Minibinder substitutions against Faecalicoccus [ribosomal protein bS18]-alanine N-acetyltransferase

Target sequence: MTFVLMEEKDLDLVCELEGQCFKNPWDHKQCLYELRENPFSQGILLKEEEQIVGYAFLWITFELAQLARIGIDPKFRQKGYGTILMKHLIEIAQRQGCDVFTLEVRESNQQARALYESSGLIEINRSKQYYPDGEDAIVYSMGI

Starting binder sequence: GAELRRQLTEAVQELFDLTQEVMAAKVPVIRNEAKEVIYQAFGSLPYFVQQGGGHIELSIAKLRDKNARIKAILAR

Predicted complex (target, then binder):
Amino acid sequence: MTFVLMEEKDLDLVCELEGQCFKNPWDHKQCLYELRENPFSQGILLKEEEQIVGYAFLWITFELAQLARIGIDPKFRQKGYGTILMKHLIEIAQRQGCDVFTLEVRESNQQARALYESSGLIEINRSKQYYPDGEDAIVYSMGI
Amino acid sequence: GAELRRQLTEAVQELFDLTQEVMAAKVPVIRNEAKEVIYQAFGSLPYFVQQGGGHIELSIAKLRDKNARIKAILAR
Repeated sequence: MTFVLMEEKDLDLVCELEGQCFKNPWDHKQCLYELRENPFSQGILLKEEEQIVGYAFLWITFELAQLARIGIDPKFRQKGYGTILMKHLIEIAQRQGCDVFTLEVRESNQQARALYESSGLIEINRSKQYYPDGEDAIVYSMGI
Repeated sequence: GAELRRQLTEAVQELFDLTQEVMAAKVPVIRNEAKEVIYQAFGSLPYFVQQGGGHIELSIAKLRDKNARIKAILAR
């Protein structure tokens, strides 16, 4: 398996994965905006034998790394790929001089929360009624 | 809507521009003060890029406030 930088040519497939991974997926314009217009964003692909298994958008400002989005193709879930991708993202942040890695997740997303906790992140806050349907977000963070 | 989405995108683009100006600042105390406001803005930014939601107007207002604070620090 390999990690590669996401490019604009990958966005059609990334947007298909977004639709498979999220109730409220980012659309193509938003994903394109992230690659073209956010100078602090990196798109990362996890590939298995040329197949995109997962993706992420990682934001870095100064010494703060923030995981803005992560998705694993449902066909490849429960096989450890989420853990592998998380480890790689944390290593990118460390190599770029970050001292904090943070993210937000739906309170009800038990699978993602387990992934983040097993990756070393801890709950530090809750953002009430963060999501459109009124669900709270859990804020996870880790010193790195 | 589309108008609120446009206003959000505009405020986000302004944050990016201001952050790049802070990174270029030569005065360490200005950089460090603005950095704290920028971290607060980026910590809230995933909320701002979420599609839908009844909080988009509040998110725009909060981001504009952060941007105004960053601009004020840069102007000193």

All structures and effects on binding were computed, not measured.

1. The binder substitution P46->Q ranked lower than the starting design, which remained the template (the best design so far). In helix 2, P46 had rested against target W59. Glutamine kept that contact and hydrogen-bonded to target Q66 and E104, while the binder shifted and its T9, Q13 and F16 left target Y33. The added hydrogen bonds evidently brought no net benefit.

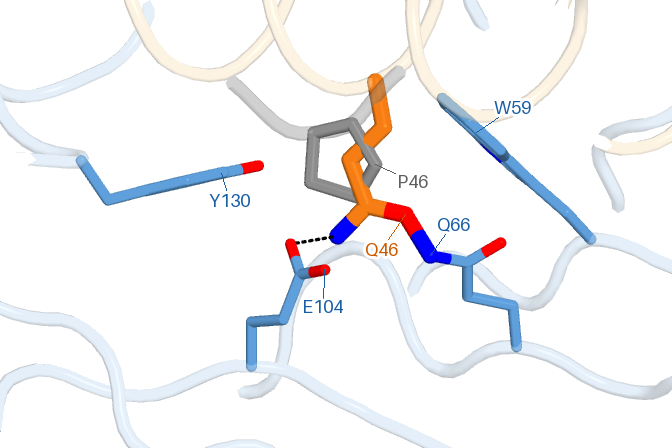
P46->Q is shown with the old side chain in gray, the new one in orange, and target W59, Q66, E104 and Y130 in blue. Each close-up shows one of several predicted models, with close polar atoms joined by dashes; only those that persist from model to model count as bonds in the text.

2. F42->K was predicted to bind far worse. The helix 2 phenylalanine had lain against target F40, W59 and T61, whereas lysine, in a shifted pose, met T61 and hydrogen-bonded to target Q66. Placing a charge beside this largely aromatic surface was probably costly.

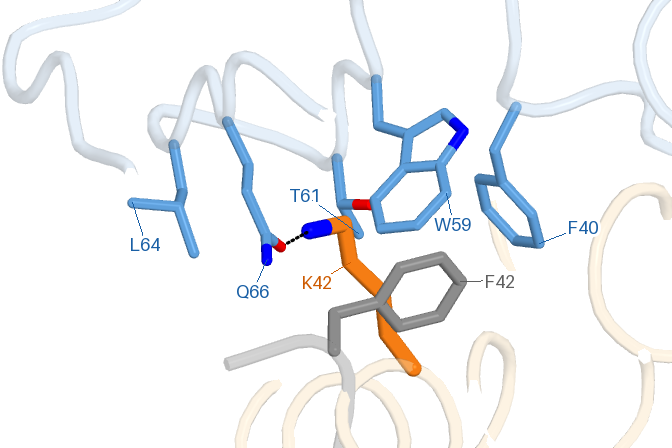
F42->K is shown with target F40, W59, T61, L64 and Q66.

3. The F16->H mutant ranked far lower. From helix 1, F16 had covered target Y33, E37, N38, P39 and F40, and with histidine the binder could not be placed reliably. A smaller, more polar ring may have suited the nonpolar P39 and F40 poorly.

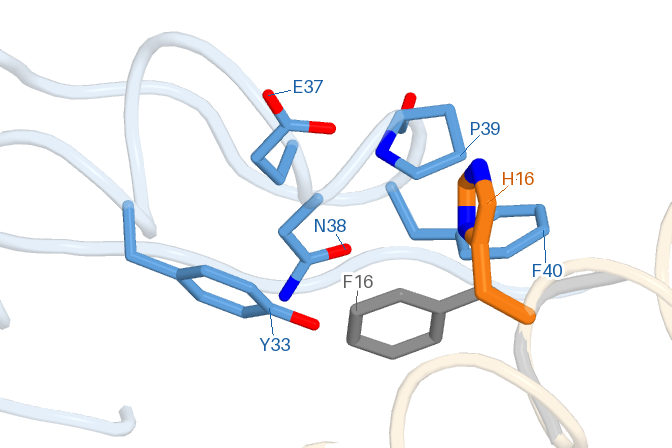
F16->H is overlaid on the template's pose beside target Y33, E37, N38, P39 and F40.

4. Predicted binding was also far worse with R31->S. The helix 2 arginine had leaned on target F62, and the serine mutant had no well-defined binding mode. Serine may have been too short to reach the ring, although that contact hardly explained so large an effect.

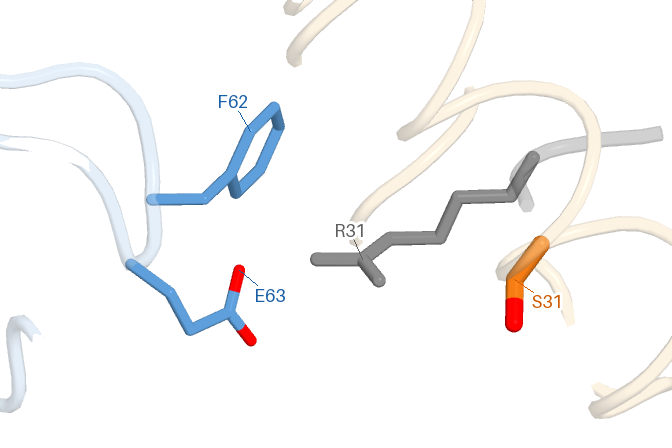
R31->S is shown with target F62 and E63.

5. P46->M ranked higher and became the template. Methionine retained target W59 and extended to Q66 and A68. The binder shifted, bringing its L8, V12 and L15 against target Y33, P39 and F40, respectively, as its T9, Q13 and F16 left Y33. Since a similar shift had accompanied glutamine, the gain more likely came from a long, nonpolar side chain filling the space beside W59.

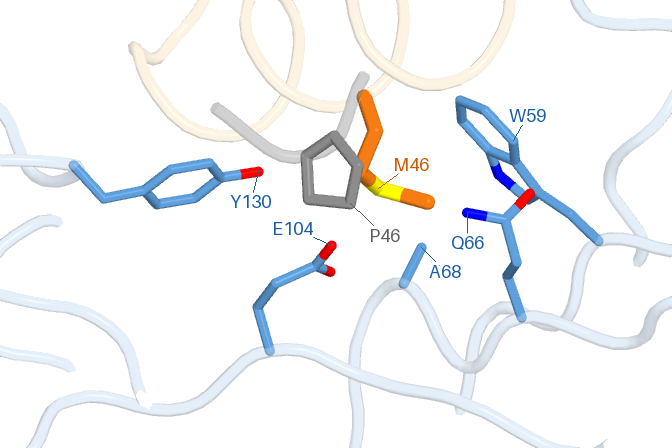
P46->M is shown with target W59, Q66, A68, E104 and Y130.

6. Together, T9->H, V12->F and M46->V ranked far below the new template. Binder T9 had touched target E37, V12 had met target P39 and F40, and M46 had spanned target W59, Q66 and A68. No reliable complex emerged. Crowding at position 12 or the shorter reach of valine could have contributed, but the effects were not separable.

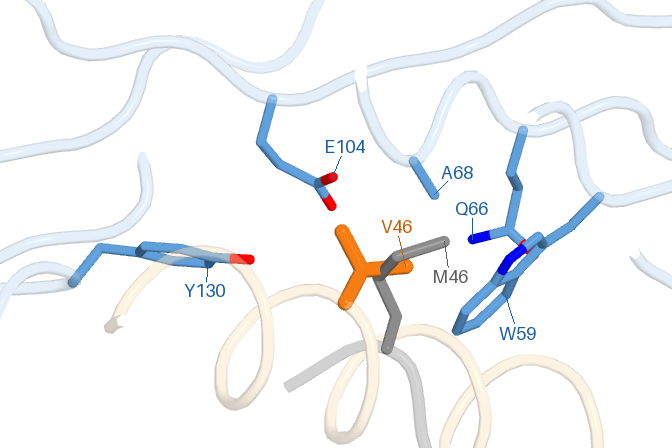
M46->V is shown with target W59, Q66, A68, E104 and Y130.

7. With Q50->I, the binder was predicted to bind far worse. In helix 2, Q50 had hydrogen-bonded to target R69 and the backbone of A68 while lying against Y130. Isoleucine contacted target Y130 and Y131 but could not form those bonds, which suggested that polar contacts mattered more here than added hydrophobic surface.

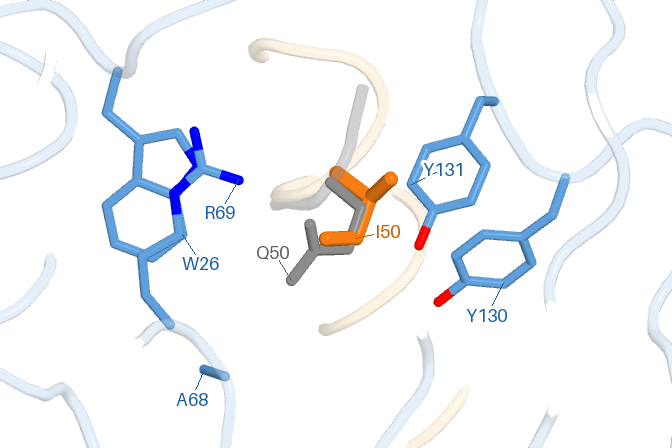
Q50->I is shown with target W26, A68, R69, Y130 and Y131.

8. The mutant carrying M23->L and M46->S ranked lower. Leucine preserved the helix 1 contact with target F62. Serine stayed against target W59 and hydrogen-bonded to Q66 and E104 but no longer reached A68, and binder Q50 lost its hydrogen bond to target R69. The resemblance to mutant 1 pointed to position 46, without excluding an effect of L23.

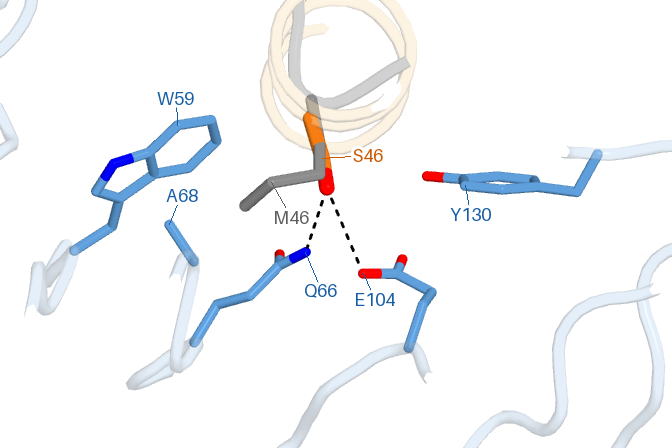
M46->S is shown with target W59, Q66, A68, E104 and Y130.

9. T19->W gave a far lower ranking. The small threonine in helix 1 had fitted against target F40 and F62, and the mutant's position on the target was uncertain. There was probably too little room for an indole beside those rings.

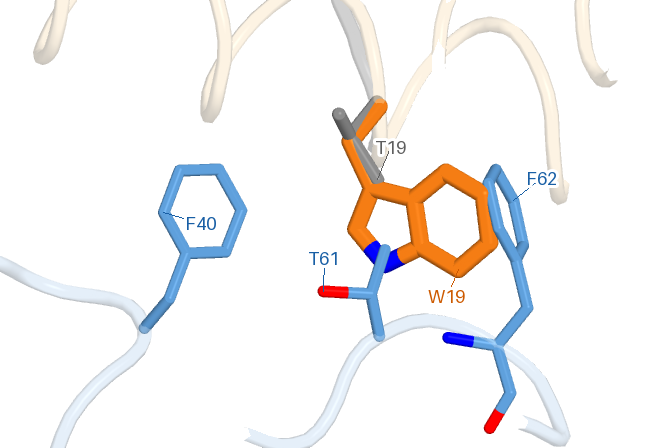
T19->W is overlaid on the template's pose beside target F40, T61 and F62.

10. Pairing L8->F with K35->Q made predicted binding far worse. Binder L8 had contacted target Y33, while K35 in helix 2 had lain along target F62 and formed a salt bridge with E63. The mutant could not be positioned with confidence. Loss of the charge pair and extra bulk at position 8 were both plausible causes.

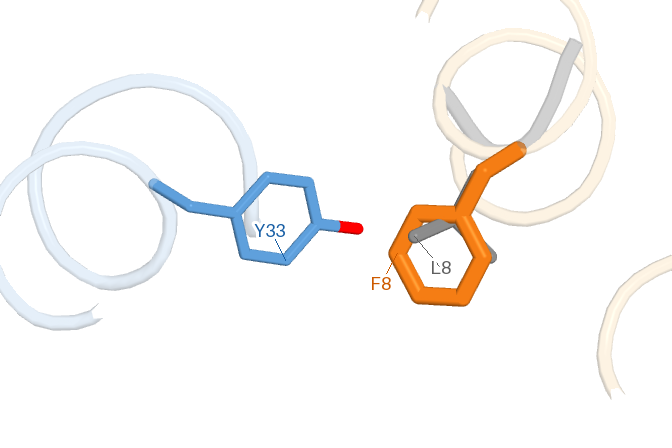
L8->F is overlaid on the template's pose beside target Y33.

11. L15->K with F42->W likewise ranked far lower. Both original residues had contacted target F40, with F42 also meeting target T61, and no dependable pose was obtained. A charge next to F40, an oversized ring at position 42, or both may have disrupted this hydrophobic patch.

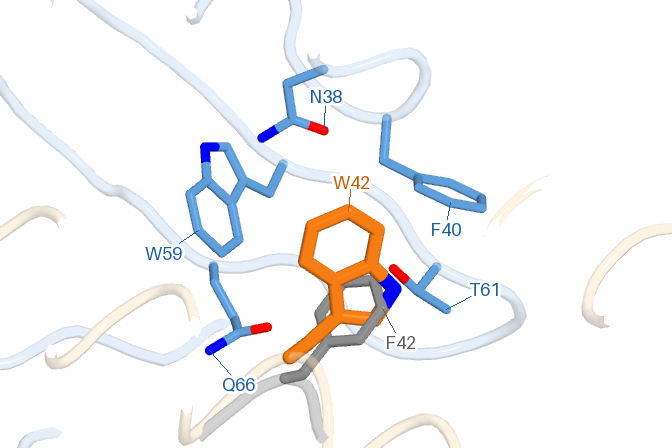
F42->W is shown with target N38, F40, W59, T61 and Q66.

12. The combination of V22->W, Q50->I and Q51->N was predicted to bind far worse. Binder V22 had sat against target F62, and binder Q51 had touched target P132 and hydrogen-bonded to the Y130 backbone. The mutant's binding mode was unresolved. Because Q50->I had been strongly unfavorable alone, little could be inferred about the other substitutions.

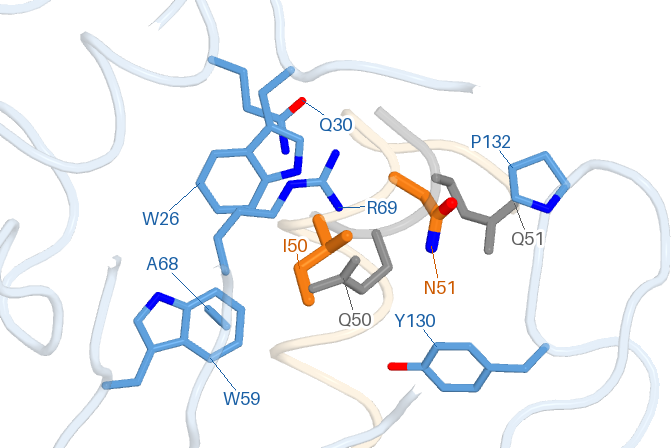
Q50->I and Q51->N are shown with target residues including A68, R69, Y130 and P132.

13. M46->E ranked far below the template. Glutamate kept contact with target W59 and hydrogen-bonded to Q66, but it lost A68 and brought a negative charge close to target E104. Repulsion between the carboxylates probably added to the cost of placing a polar group here.

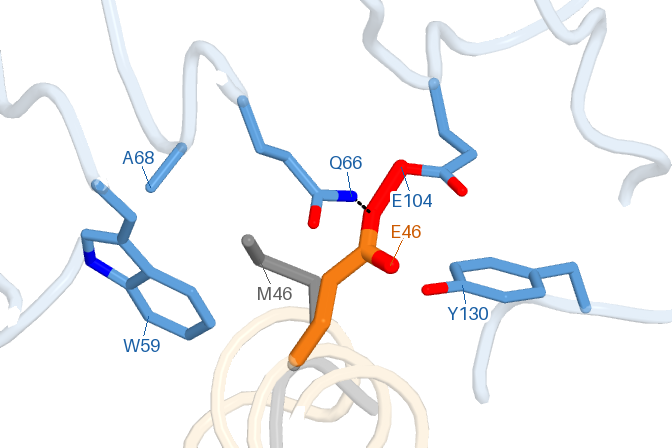
M46->E is shown with target W59, Q66, A68, E104 and Y130.

14. A mutant with T19->F, L45->T and Y47->K ranked far lower. Binder T19 had adjoined target F40 and F62, while L45 and Y47 in helix 2 had met target W59 and Y130, respectively. No convincing placement was found. The result was consistent with crowding at position 19, as in mutant 9, though either helix 2 substitution could have contributed.

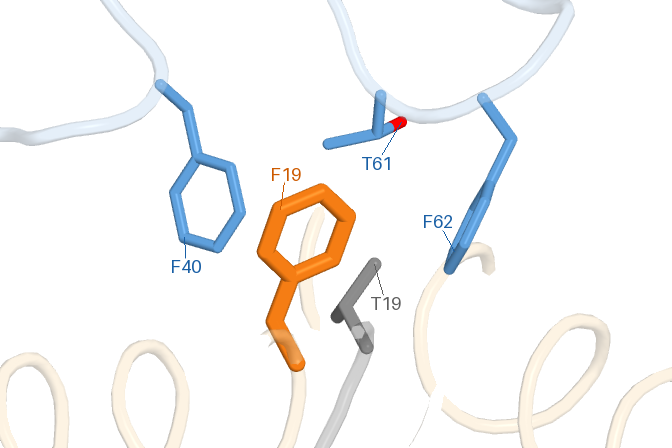
T19->F is shown with target F40, T61 and F62.

15. F42->A together with Y47->R was predicted to bind far better, and both substitutions entered the template. Alanine gave up target F40 and only grazed W59, T61 and Q66. Arginine kept the contact with target Y130 and added a hydrogen bond to the K128 backbone. Elsewhere, binder Y39 gained hydrogen bonds to the backbone of target E63 and L64, and binder R31 met target F62, although binder T19, I38 and Q51 lost touch with target F40, F62 and P132, respectively. A small, uncharged residue at position 42 may have let helix 2 seat more favorably, but neither substitution was tested alone.

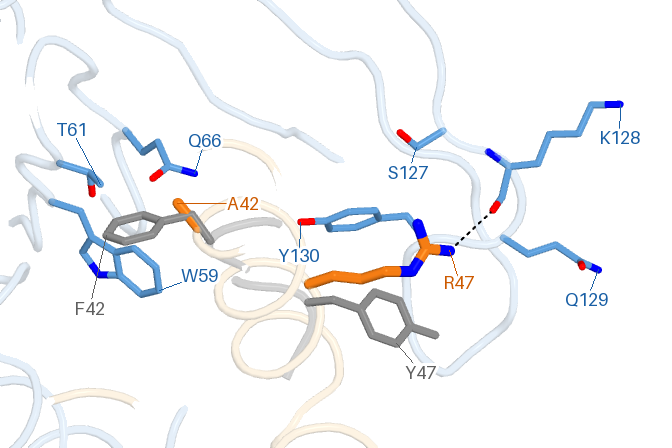
F42->A and Y47->R are shown with target residues including W59, T61, Q66, K128 and Y130.

16. The mutant combining R5->D, L8->H and R47->Y ranked higher and was carried forward. In helix 1, R5 had lain against the like-charged target K29, with which aspartate now formed a salt bridge. Histidine only brushed target Y33, where leucine had made fuller contact. The restored tyrosine stayed against target Y130 without the bond to K128, and binder Q51 regained target P132. The charge reversal was a plausible, though not isolated, source of the gain. Arginine at position 47 appeared dispensable in this background.

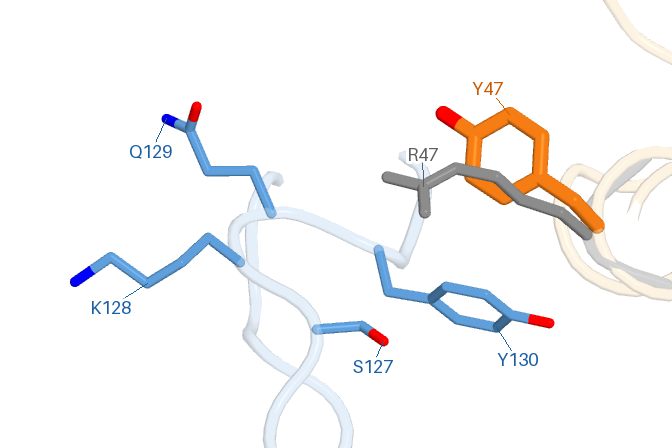
R47->Y is shown with target S127, K128, Q129 and Y130.

17. Introducing Q13->W, Y47->V and V49->Q left the ranking about the same, and the template was retained. Tryptophan rested on target P39, which binder Q13 had scarcely reached, and V47 maintained contact with target Y130. Binder Q49 kept valine's contacts with target W26, Q30 and W59, reached Y33, and added hydrogen bonds to E34 and the Q30 backbone. The contacts did not explain the lack of improvement, and opposing effects may have cancelled.

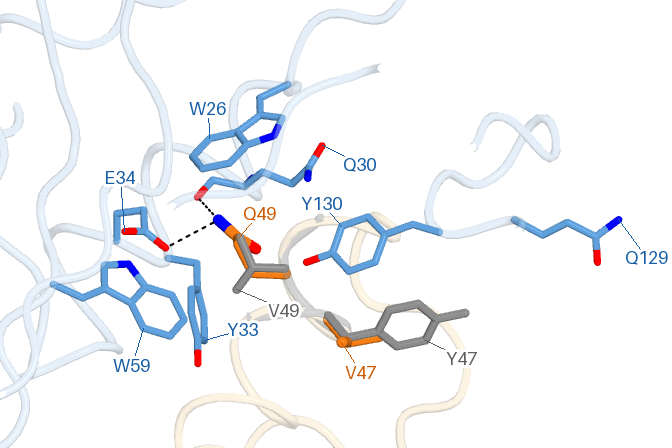
V49->Q and Y47->V are shown with target residues including W26, Q30, Y33, E34, W59 and Y130.

Mutant 16 was the best design overall. It differed from the start by R5->D, L8->H, F42->A and P46->M, ranked far higher, and had a confidently predicted interface.

Final binder sequence: GAELDRQHTEAVQELFDLTQEVMAAKVPVIRNEAKEVIYQAAGSLMYFVQQGGGHIELSIAKLRDKNARIKAILAR

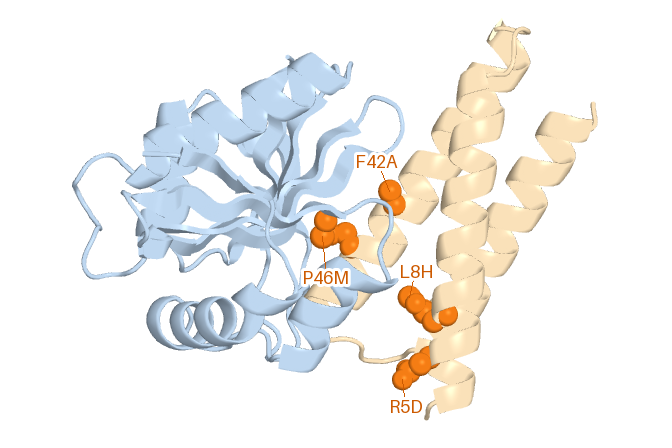
The final complex is shown with the target in pale blue, the binder in pale orange, and side chains that differ from the start as orange spheres.

Overall, the predictions favored a binder that covered the target's aromatic residues without crowding them. In helix 1, nonpolar V12, L15 and F16 covered the target's P39 and F40 patch, while compact T19 and V22, together with M23, met target F62. An acidic residue at binder position 5 complemented target K29. In helix 2, long R31 and K35 and aromatic Y39 also lay against F62, with K35 pairing with target E63 and Y39 bonding to the nearby target backbone. Hydrophobic binder L45, M46 and V49 gathered around target W59, and binder Y47 met target Y130.

Single substitutions most clearly supported phenylalanine at binder position 16, arginine at 31, long and nonpolar methionine at 46, and hydrogen-bonding glutamine at 50. Alanine at 42 and aspartate at 5 were favored only as parts of combinations, and position 47 appeared tolerant. The predictions argued against bulky aromatics at 19, lysine at 42, isoleucine at 50, and polar or acidic residues at 46, even where these added hydrogen bonds.